# Swapping side chains on a nanobody against integrase

The surface of integrase that this nanobody covers is mostly helical, with a patch of leucines and phenylalanines bordered by charged and polar residues. All structures and binding effects described here are computed predictions, not laboratory measurements.

Target sequence, possibly a single domain: MAKSKMFLGHKNKTQWNVSLWINNDESLYRLAQDFIAANTNRNDAARHMMLFLEQTGQDKTPDGFKYSTTAIRAAMVGM

Starting nanobody: QVQLQESGGGLVQPGGSLRLSCAASGYTADFFILNWVRQAPGEGREWVSGIFGDTGTKYYADSVKGRFTIARDNVKNTLYLLMDSLKSDDTAVYYCARVEIIRDRGSLIAYWGQGTQVTVSS

Co-folded model of the target and the binder:
Amino acid sequence: MAKSKMFLGHKNKTQWNVSLWINNDESLYRLAQDFIAANTNRNDAARHMMLFLEQTGQDKTPDGFKYSTTAIRAAMVGM
Amino acid sequence: QVQLQESGGGLVQPGGSLRLSCAASGYTADFFILNWVRQAPGEGREWVSGIFGDTGTKYYADSVKGRFTIARDNVKNTLYLLMDSLKSDDTAVYYCARVEIIRDRGSLIAYWGQGTQVTVSS
Repeated sequence: MAKSKMFLGHKNKTQWNVSLWINNDESLYRLAQDFIAANTNRNDAARHMMLFLEQTGQDKTPDGFKYSTTAIRAAMVGM
Repeated sequence: QVQLQESGGGLVQPGGSLRLSCAASGYTADFFILNWVRQAPGEGREWVSGIFGDTGTKYYADSVKGRFTIARDNVKNTLYLLMDSLKSDDTAVYYCARVEIIRDRGSLIAYWGQGTQVTVSS
């Protein structure tokens, strides 16, 4: 039975790294804020941002962790 | 129908400058992002820069920050990429892309131009 383990306050390494980059890189932070503003809820904002990143070839953080809607949504909490 | 056509590519020496243009027609959506994306031979697509259509907020990849400038002329309906201090690593086909965010559909549509070649020769 596999158990989830928190990694530096996050559900996993991917959510940690995605949150690190989105919250500390100026372009990603502003992009996330613009997606939040363009949508009525965080789920849609995260999904649209994920699709945008995928369509534009930006599928991984600079540290090589793959973006996902779930990880982006987690990073958007509190924005 | 959204139509995008890039121009302004060419051969340039390292340290040189180019201005790319993307002529656009057929815009209908309220929310969209205009983008430059490049692809070097044998590599995946690399996003270069974007601008939100309604806010005008500009975004740059770290690899081009400080060297490239994205701009939009709303009168001419033209997107520009001003490229300074060009390096051999900037050699690629540059695509203009319009990404539309469709309110209340939960979908995103991307339109791409045909690309313009930029070659920075050593």

Residues are numbered sequentially along each chain, not by an antibody scheme. The target's hydrophobic patch includes L31, F35, L51 and F52, with R30, D34, A38 and H48 nearby. The binder meets it with three loops, CDR1 to CDR3, and part of its framework. Each trial alters the parent, the best design so far, and is compared with it.

## S to T at position 107

Binder S107, in CDR3, hydrogen-bonds through its backbone to target H48. With threonine here, would the binder hold on more firmly?

Result: No, it is predicted to hold about as firmly as before, and the parent stays. T107 has no steady target contact, which suggests that this bond contributes little.

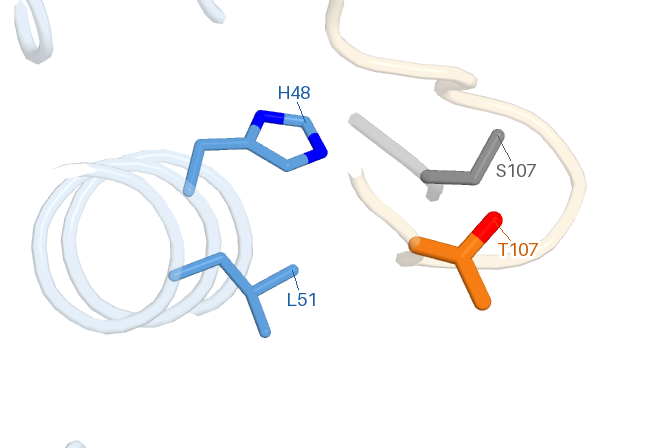
S to T at position 107 beside target H48 and L51, with the old side chain gray, the new one orange and target residues blue. Dashes in these pictures mark polar contacts in a single prediction; a bond that most other predictions lack is treated as absent in the text.

## G to E at position 106

The backbone of binder G106, in CDR3, hydrogen-bonds to target R47. Does glutamate make this a weaker binder?

Result: Not weaker, just about equivalent in the prediction, so the parent is unchanged. E106 keeps the same bond, plausibly because it needs no particular side chain.

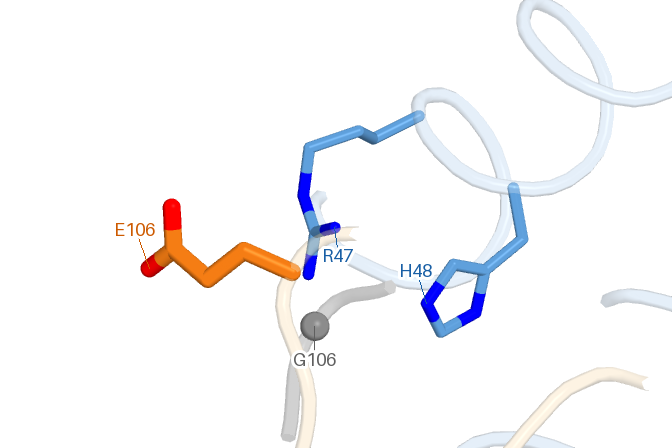
G to E at position 106, with target R47 and H48.

## I to D at position 101 and G to M at position 106

In CDR3, binder I101 rests against target F35 and H48, while G106 bonds to target R47. Do these swaps tend to improve or spoil binding?

Result: They spoil predicted binding badly and are dropped. No reliable pose emerges. Placing a charge against a phenylalanine is a likely cost, though this trial cannot separate the two swaps.

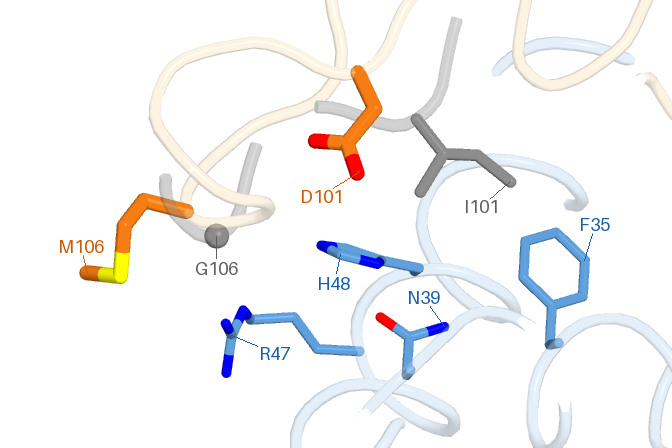
I to D at position 101 and G to M at position 106, with target F35, N39, R47 and H48.

## F to N at position 31

Binder F31, in CDR1, lies against target A38. Would asparagine give a firmer hold?

Result: No, the modelled hold is about the same, and the parent stays. N31 only grazes A38. Binder Y59 gains a hydrogen bond to the backbone of target R30 while binder T57 loses contact with that residue, so small changes may cancel.

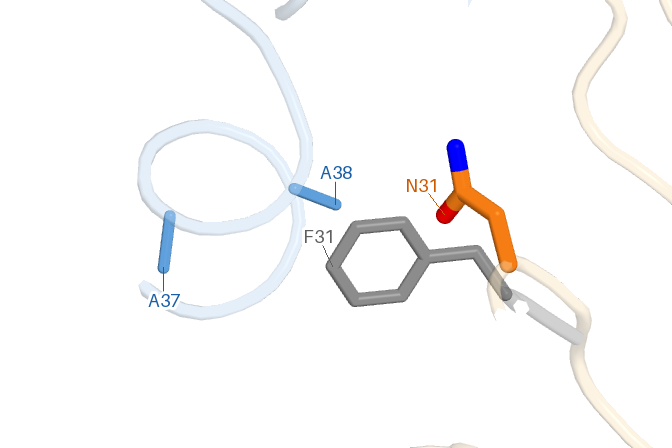
F to N at position 31, with target A37 and A38.

## F to Y at position 31

This swap adds a hydroxyl to the binder ring that touches target A38. Does it weaken binding?

Result: No, predicted binding is stronger, in fact, and the Y31 design becomes the parent. Tyrosine lies against A38 just as phenylalanine does, so that contact alone does not explain the gain.

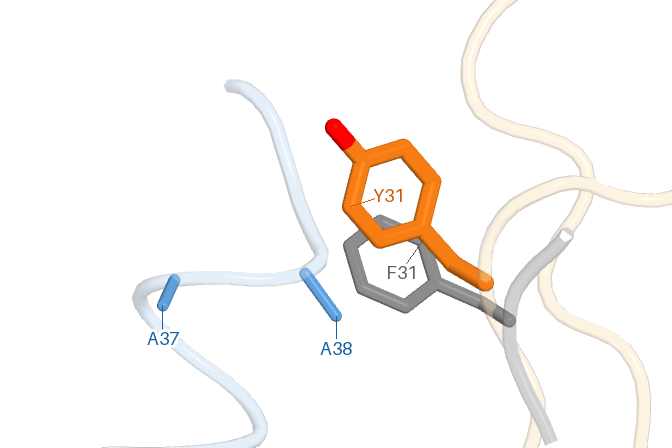
F to Y at position 31, with target A37 and A38.

## Y to L at position 59

Binder Y59, in CDR2, presses against target R30 and L31 and hydrogen-bonds to D34 and the R30 backbone. Does leucine improve or spoil binding?

Result: It spoils computed binding severely and is not kept. L59 touches target S27 and L31 but makes neither bond. Losing them probably outweighs a new bond from binder Y31 to the target's D34 backbone.

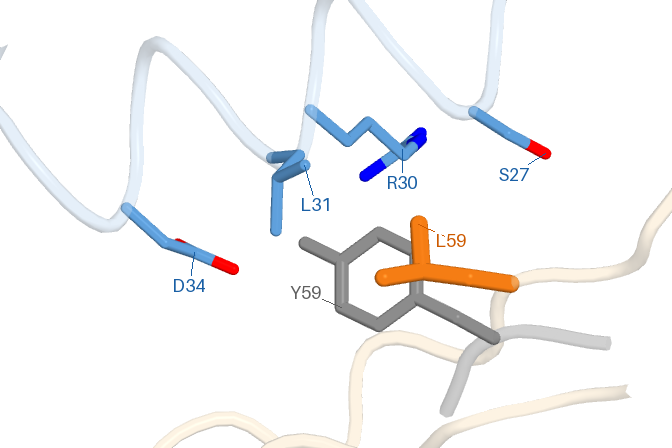
Y to L at position 59, with target S27, R30, L31 and D34.

## T to K at position 55 and Y to H at position 59

In CDR2, binder T55 touches target D34, and Y59 engages target R30, L31 and D34. With lysine and histidine, would the binder grip more firmly?

Result: No, it is predicted to grip far less firmly, and the parent stays. H59 keeps the packing and the D34 bond but loses the bond to the R30 backbone. K55 only brushes target A37, and binder T57 loses a bond to D34. A thinner hydrogen-bond network may be responsible, but neither swap can be singled out.

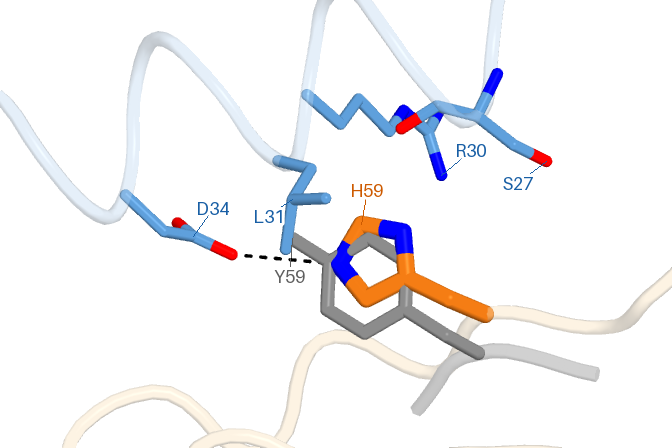
Y to H at position 59, with target S27, R30, L31 and D34.

## F to R at position 52 and Y to F at position 59

The binder's F52, in CDR2, covers target L31, D34 and F35, while binder Y59 bonds to target R30 and D34. Does this pair make a weaker binder?

Result: Yes, a far weaker one by prediction, and both swaps are dropped. With no trustworthy pose, the cause is uncertain. Either a charge on the hydrophobic patch or the missing hydroxyl could contribute.

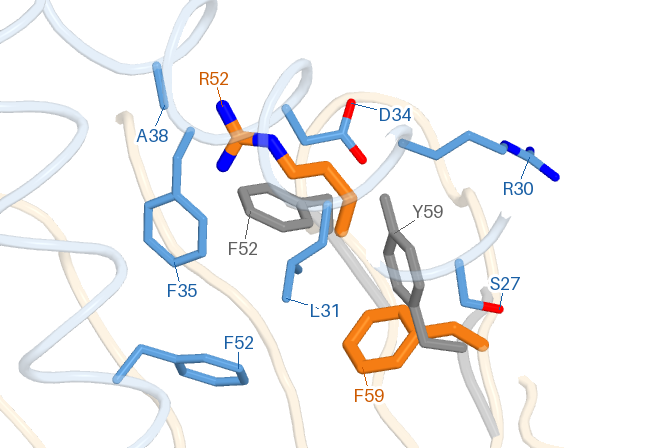
F to R at position 52 and Y to F at position 59, laid onto the parent's pose, with target R30, L31, D34 and F35.

## L to Y at position 108

Binder L108, in CDR3, sits against target H48 and L51. Does tyrosine tend to help or harm binding?

Result: It greatly harms predicted binding, so leucine stays. Y108 keeps those contacts and also reaches target F52 and Q55. However, binder F52 leaves target F35, and binder T57 and R103 lose their bonds to target D34 and A38. The larger ring may push the rest of the interface out of place.

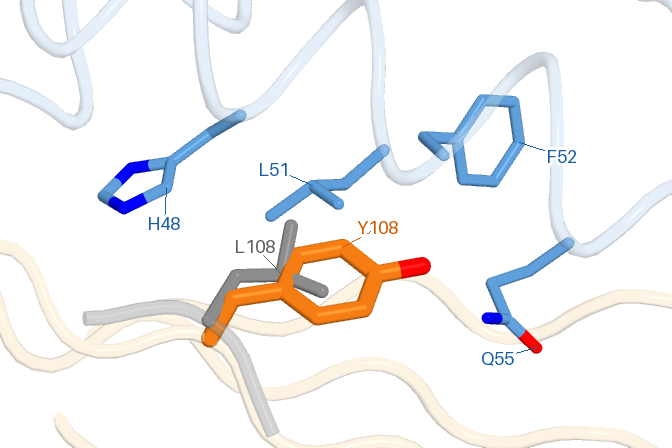
L to Y at position 108, with target H48, L51, F52 and Q55.

## R to P at position 103

Binder R103, in CDR3, hydrogen-bonds to the backbone of target A38. Would proline make the hold firmer?

Result: No, the computed hold is far looser, and the parent stays. P103 merely skims target D44 and H48. Binder R45 loses its bond to the target's Q55 backbone, and binder F52 leaves target F35. Proline cannot donate a hydrogen bond and may also reshape the loop.

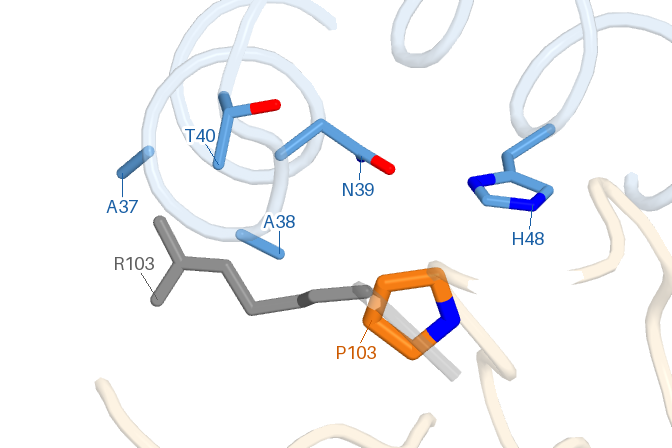
R to P at position 103, with target A38, N39 and H48.

## R to A at position 103

Alanine trims binder R103, which bonds to target A38, to a methyl group. Is the binder weaker for it?

Result: Yes, it is predicted to be much weaker, and the swap is dropped. A103 makes no lasting target contact. Nothing else is lost, which suggests that the arginine itself matters.

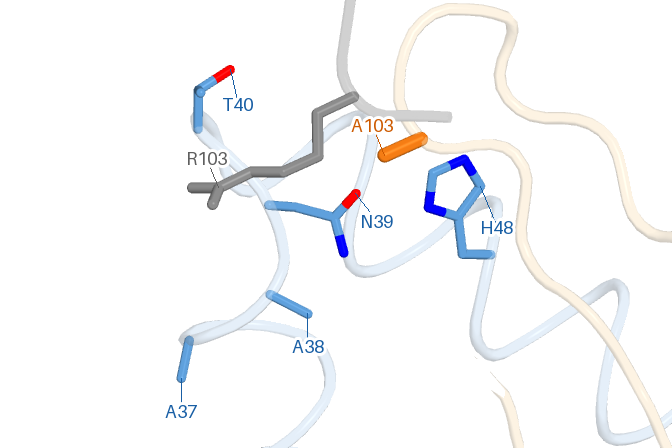
R to A at position 103, with target A38, N39 and H48.

## F to H at position 52

The binder's F52 lies across target L31, D34 and F35. Does histidine improve or spoil binding?

Result: It spoils modelled binding badly, so phenylalanine stays. H52 touches only D34, and binder T57 loses its bond to that residue. A smaller, more polar ring seems a poor match for the target's L31 and F35.

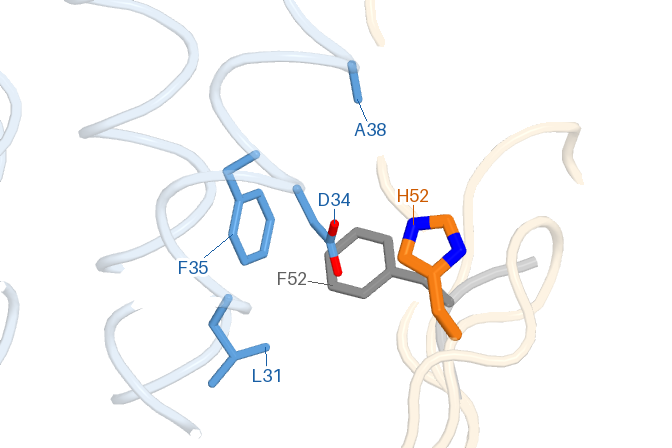
F to H at position 52, with target L31, D34, F35 and A38.

## R to Y at position 103

Binder R103 reaches the backbone of target A38 with a hydrogen bond. With tyrosine there, would the binder hold more tightly?

Result: No, it is expected to hold far less tightly, and the parent stays. Y103 rests against target A38, N39 and T40 without making the bond. Added surface contact apparently cannot replace what arginine supplies.

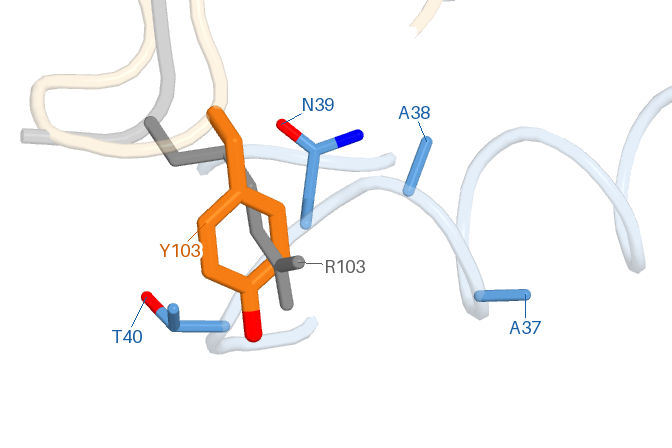
R to Y at position 103, with target A37, A38, N39 and T40.

## I to Q at position 101 and A to S at position 110

In CDR3, binder I101 contacts target F35 and H48, and A110 just grazes target Q55. Do these swaps weaken the binder?

Result: Yes, predicted binding is far weaker, and neither is kept. The binder adopts a different pose, with Q101 brushing target R47 and S110 brushing target E54. Loss of a hydrophobic anchor is plausible, but the two effects cannot be separated.

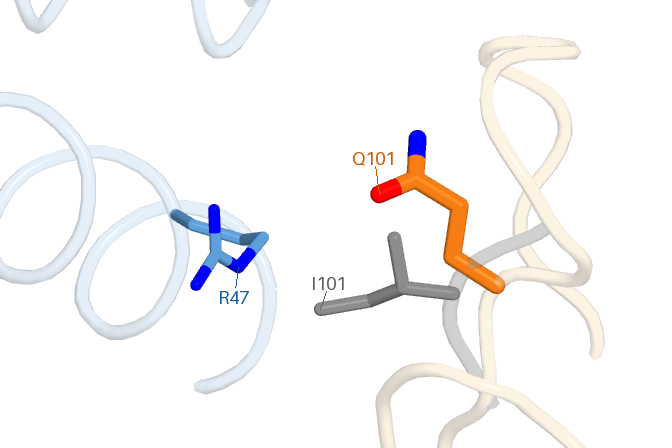
I to Q at position 101, with target R47 and the parent laid onto the variant's pose.

## R to S at position 103

Serine puts a short polar group in place of binder R103, which bonds to target A38. Does it tend to improve or spoil binding?

Result: It sharply reduces predicted binding and is dropped. S103 only skims target H48, and binder F52 loses contact with target F35. Serine can donate a hydrogen bond but is probably too short to reach A38.

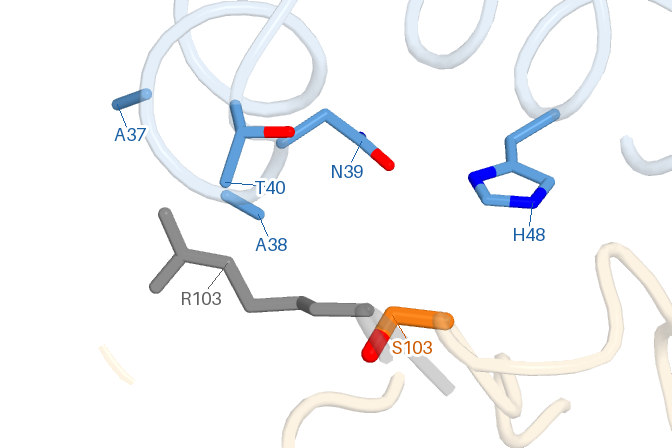
R to S at position 103, with target A38, N39 and H48.

## I to T at position 101

Binder I101 nestles against target F35 and H48. Would threonine, also branched but smaller and polar, hold more firmly?

Result: No, far less firmly in the prediction, so isoleucine stays. T101 scarcely reaches H48, and binder R103 loses its bond to target A38. Isoleucine's nonpolar bulk likely both covers F35 and steadies the loop.

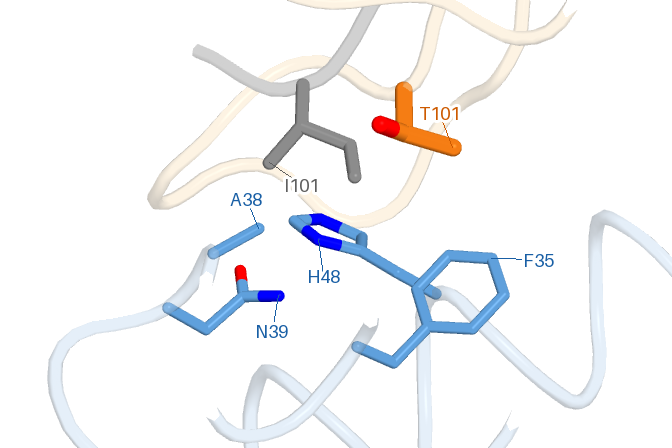
I to T at position 101, with target F35, A38, N39 and H48.

## R to I at position 103

Here a branched hydrocarbon replaces the binder arginine that bonds to target A38. Does that make a weaker binder?

Result: Yes, a much weaker one as modelled, and the parent stays. I103 lightly touches target A38 and N39, and binder F52 comes away from target F35. The missing hydrogen bond is again a likely cause.

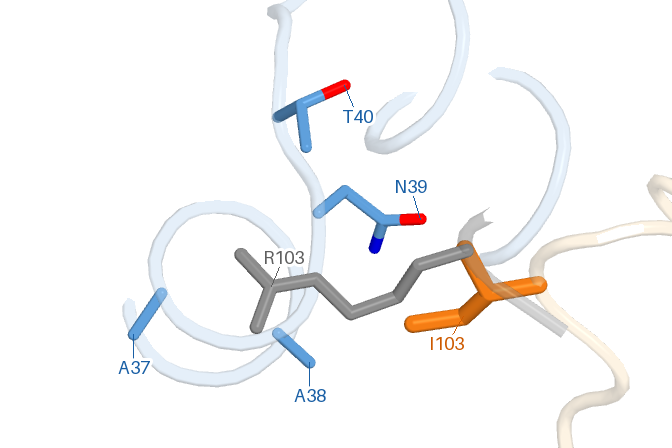
R to I at position 103, with target A37, A38, N39 and T40.

## T to S at position 55 and T to N at position 57

In CDR2, binder T55 touches target D34, while T57 lies against target R30 and hydrogen-bonds to D34. Do these swaps improve or spoil binding?

Result: They improve predicted binding, and both join Y31 in the new parent. S55 now hydrogen-bonds to D34, and N57 keeps its predecessor's contacts while also resting against D34. Binder Y59 gains a bond to the target's L31 backbone. A fuller set of donors around the aspartate probably helps, though the credit belongs to the pair.

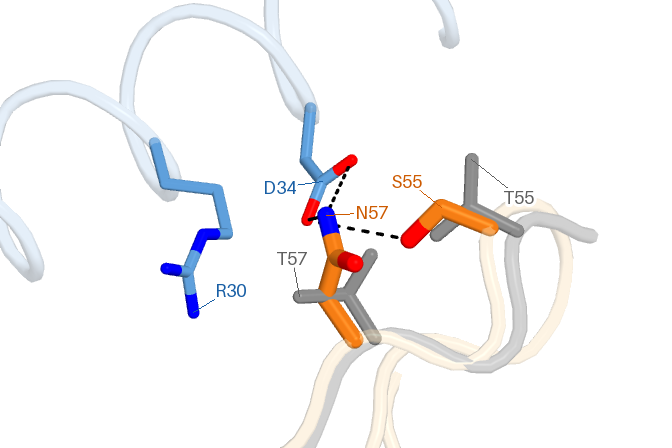
T to S at position 55 and T to N at position 57, with target R30 and D34.

## L to R at position 108

In this parent, binder L108 contacts target H48, L51 and F52. With arginine, would the binder hold on more firmly?

Result: No, it is predicted to hold far less firmly, and the parent stays. R108 finds no stable contact. Binder N57 loses its packing against target R30 and D34, and binder Y59 its bond to target L31. A long, charged side chain probably suits this largely nonpolar spot poorly.

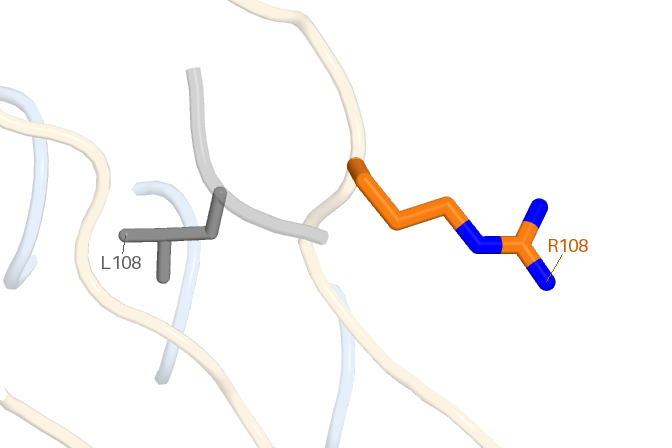
L to R at position 108, with the parent laid onto the variant's pose.

## The resulting design

The best design overall: QVQLQESGGGLVQPGGSLRLSCAASGYTADYFILNWVRQAPGEGREWVSGIFGDSGNKYYADSVKGRFTIARDNVKNTLYLLMDSLKSDDTAVYYCARVEIIRDRGSLIAYWGQGTQVTVSS

It carries F to Y at position 31, T to S at position 55 and T to N at position 57. Its predicted binding is far better than the starting design's, with moderate confidence in the modelled interface.

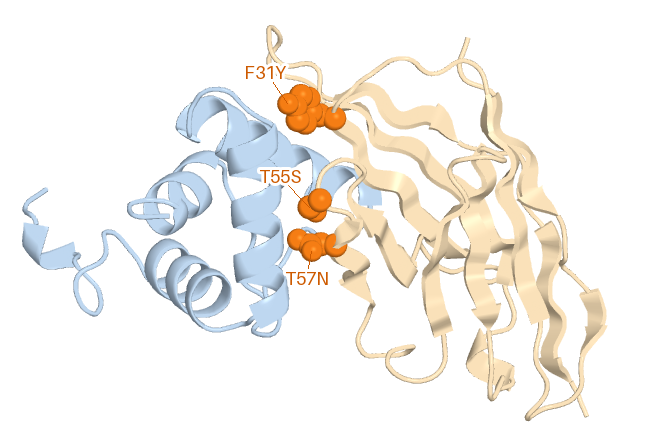
The whole final complex, with the target pale blue, the binder pale orange and side chains that differ from the start as orange spheres.

## What does this target want from a binder?

The predictions favor well-fitted nonpolar side chains on the hydrophobic patch: binder F52 against target L31 and F35, binder I101 against target F35 and H48, and binder L108 against target H48, L51 and F52. Binder I33, N35, W47 and V99 also make contact but are untested.

Around target D34, they favor neutral hydrogen-bond donors, namely binder S55 and N57 together, plus Y59, which also bonds to the target's backbone. At target A38, they favor binder Y31 for packing and R103 for a backbone hydrogen bond that no tested replacement restores.

Binder positions 106 and 107 tolerate the single swaps tried, without gain. The predictions argue against polar replacements at 52 and 101, tyrosine or arginine at 108, and giving up Y59 or R103, even for a side chain that touches more of the target.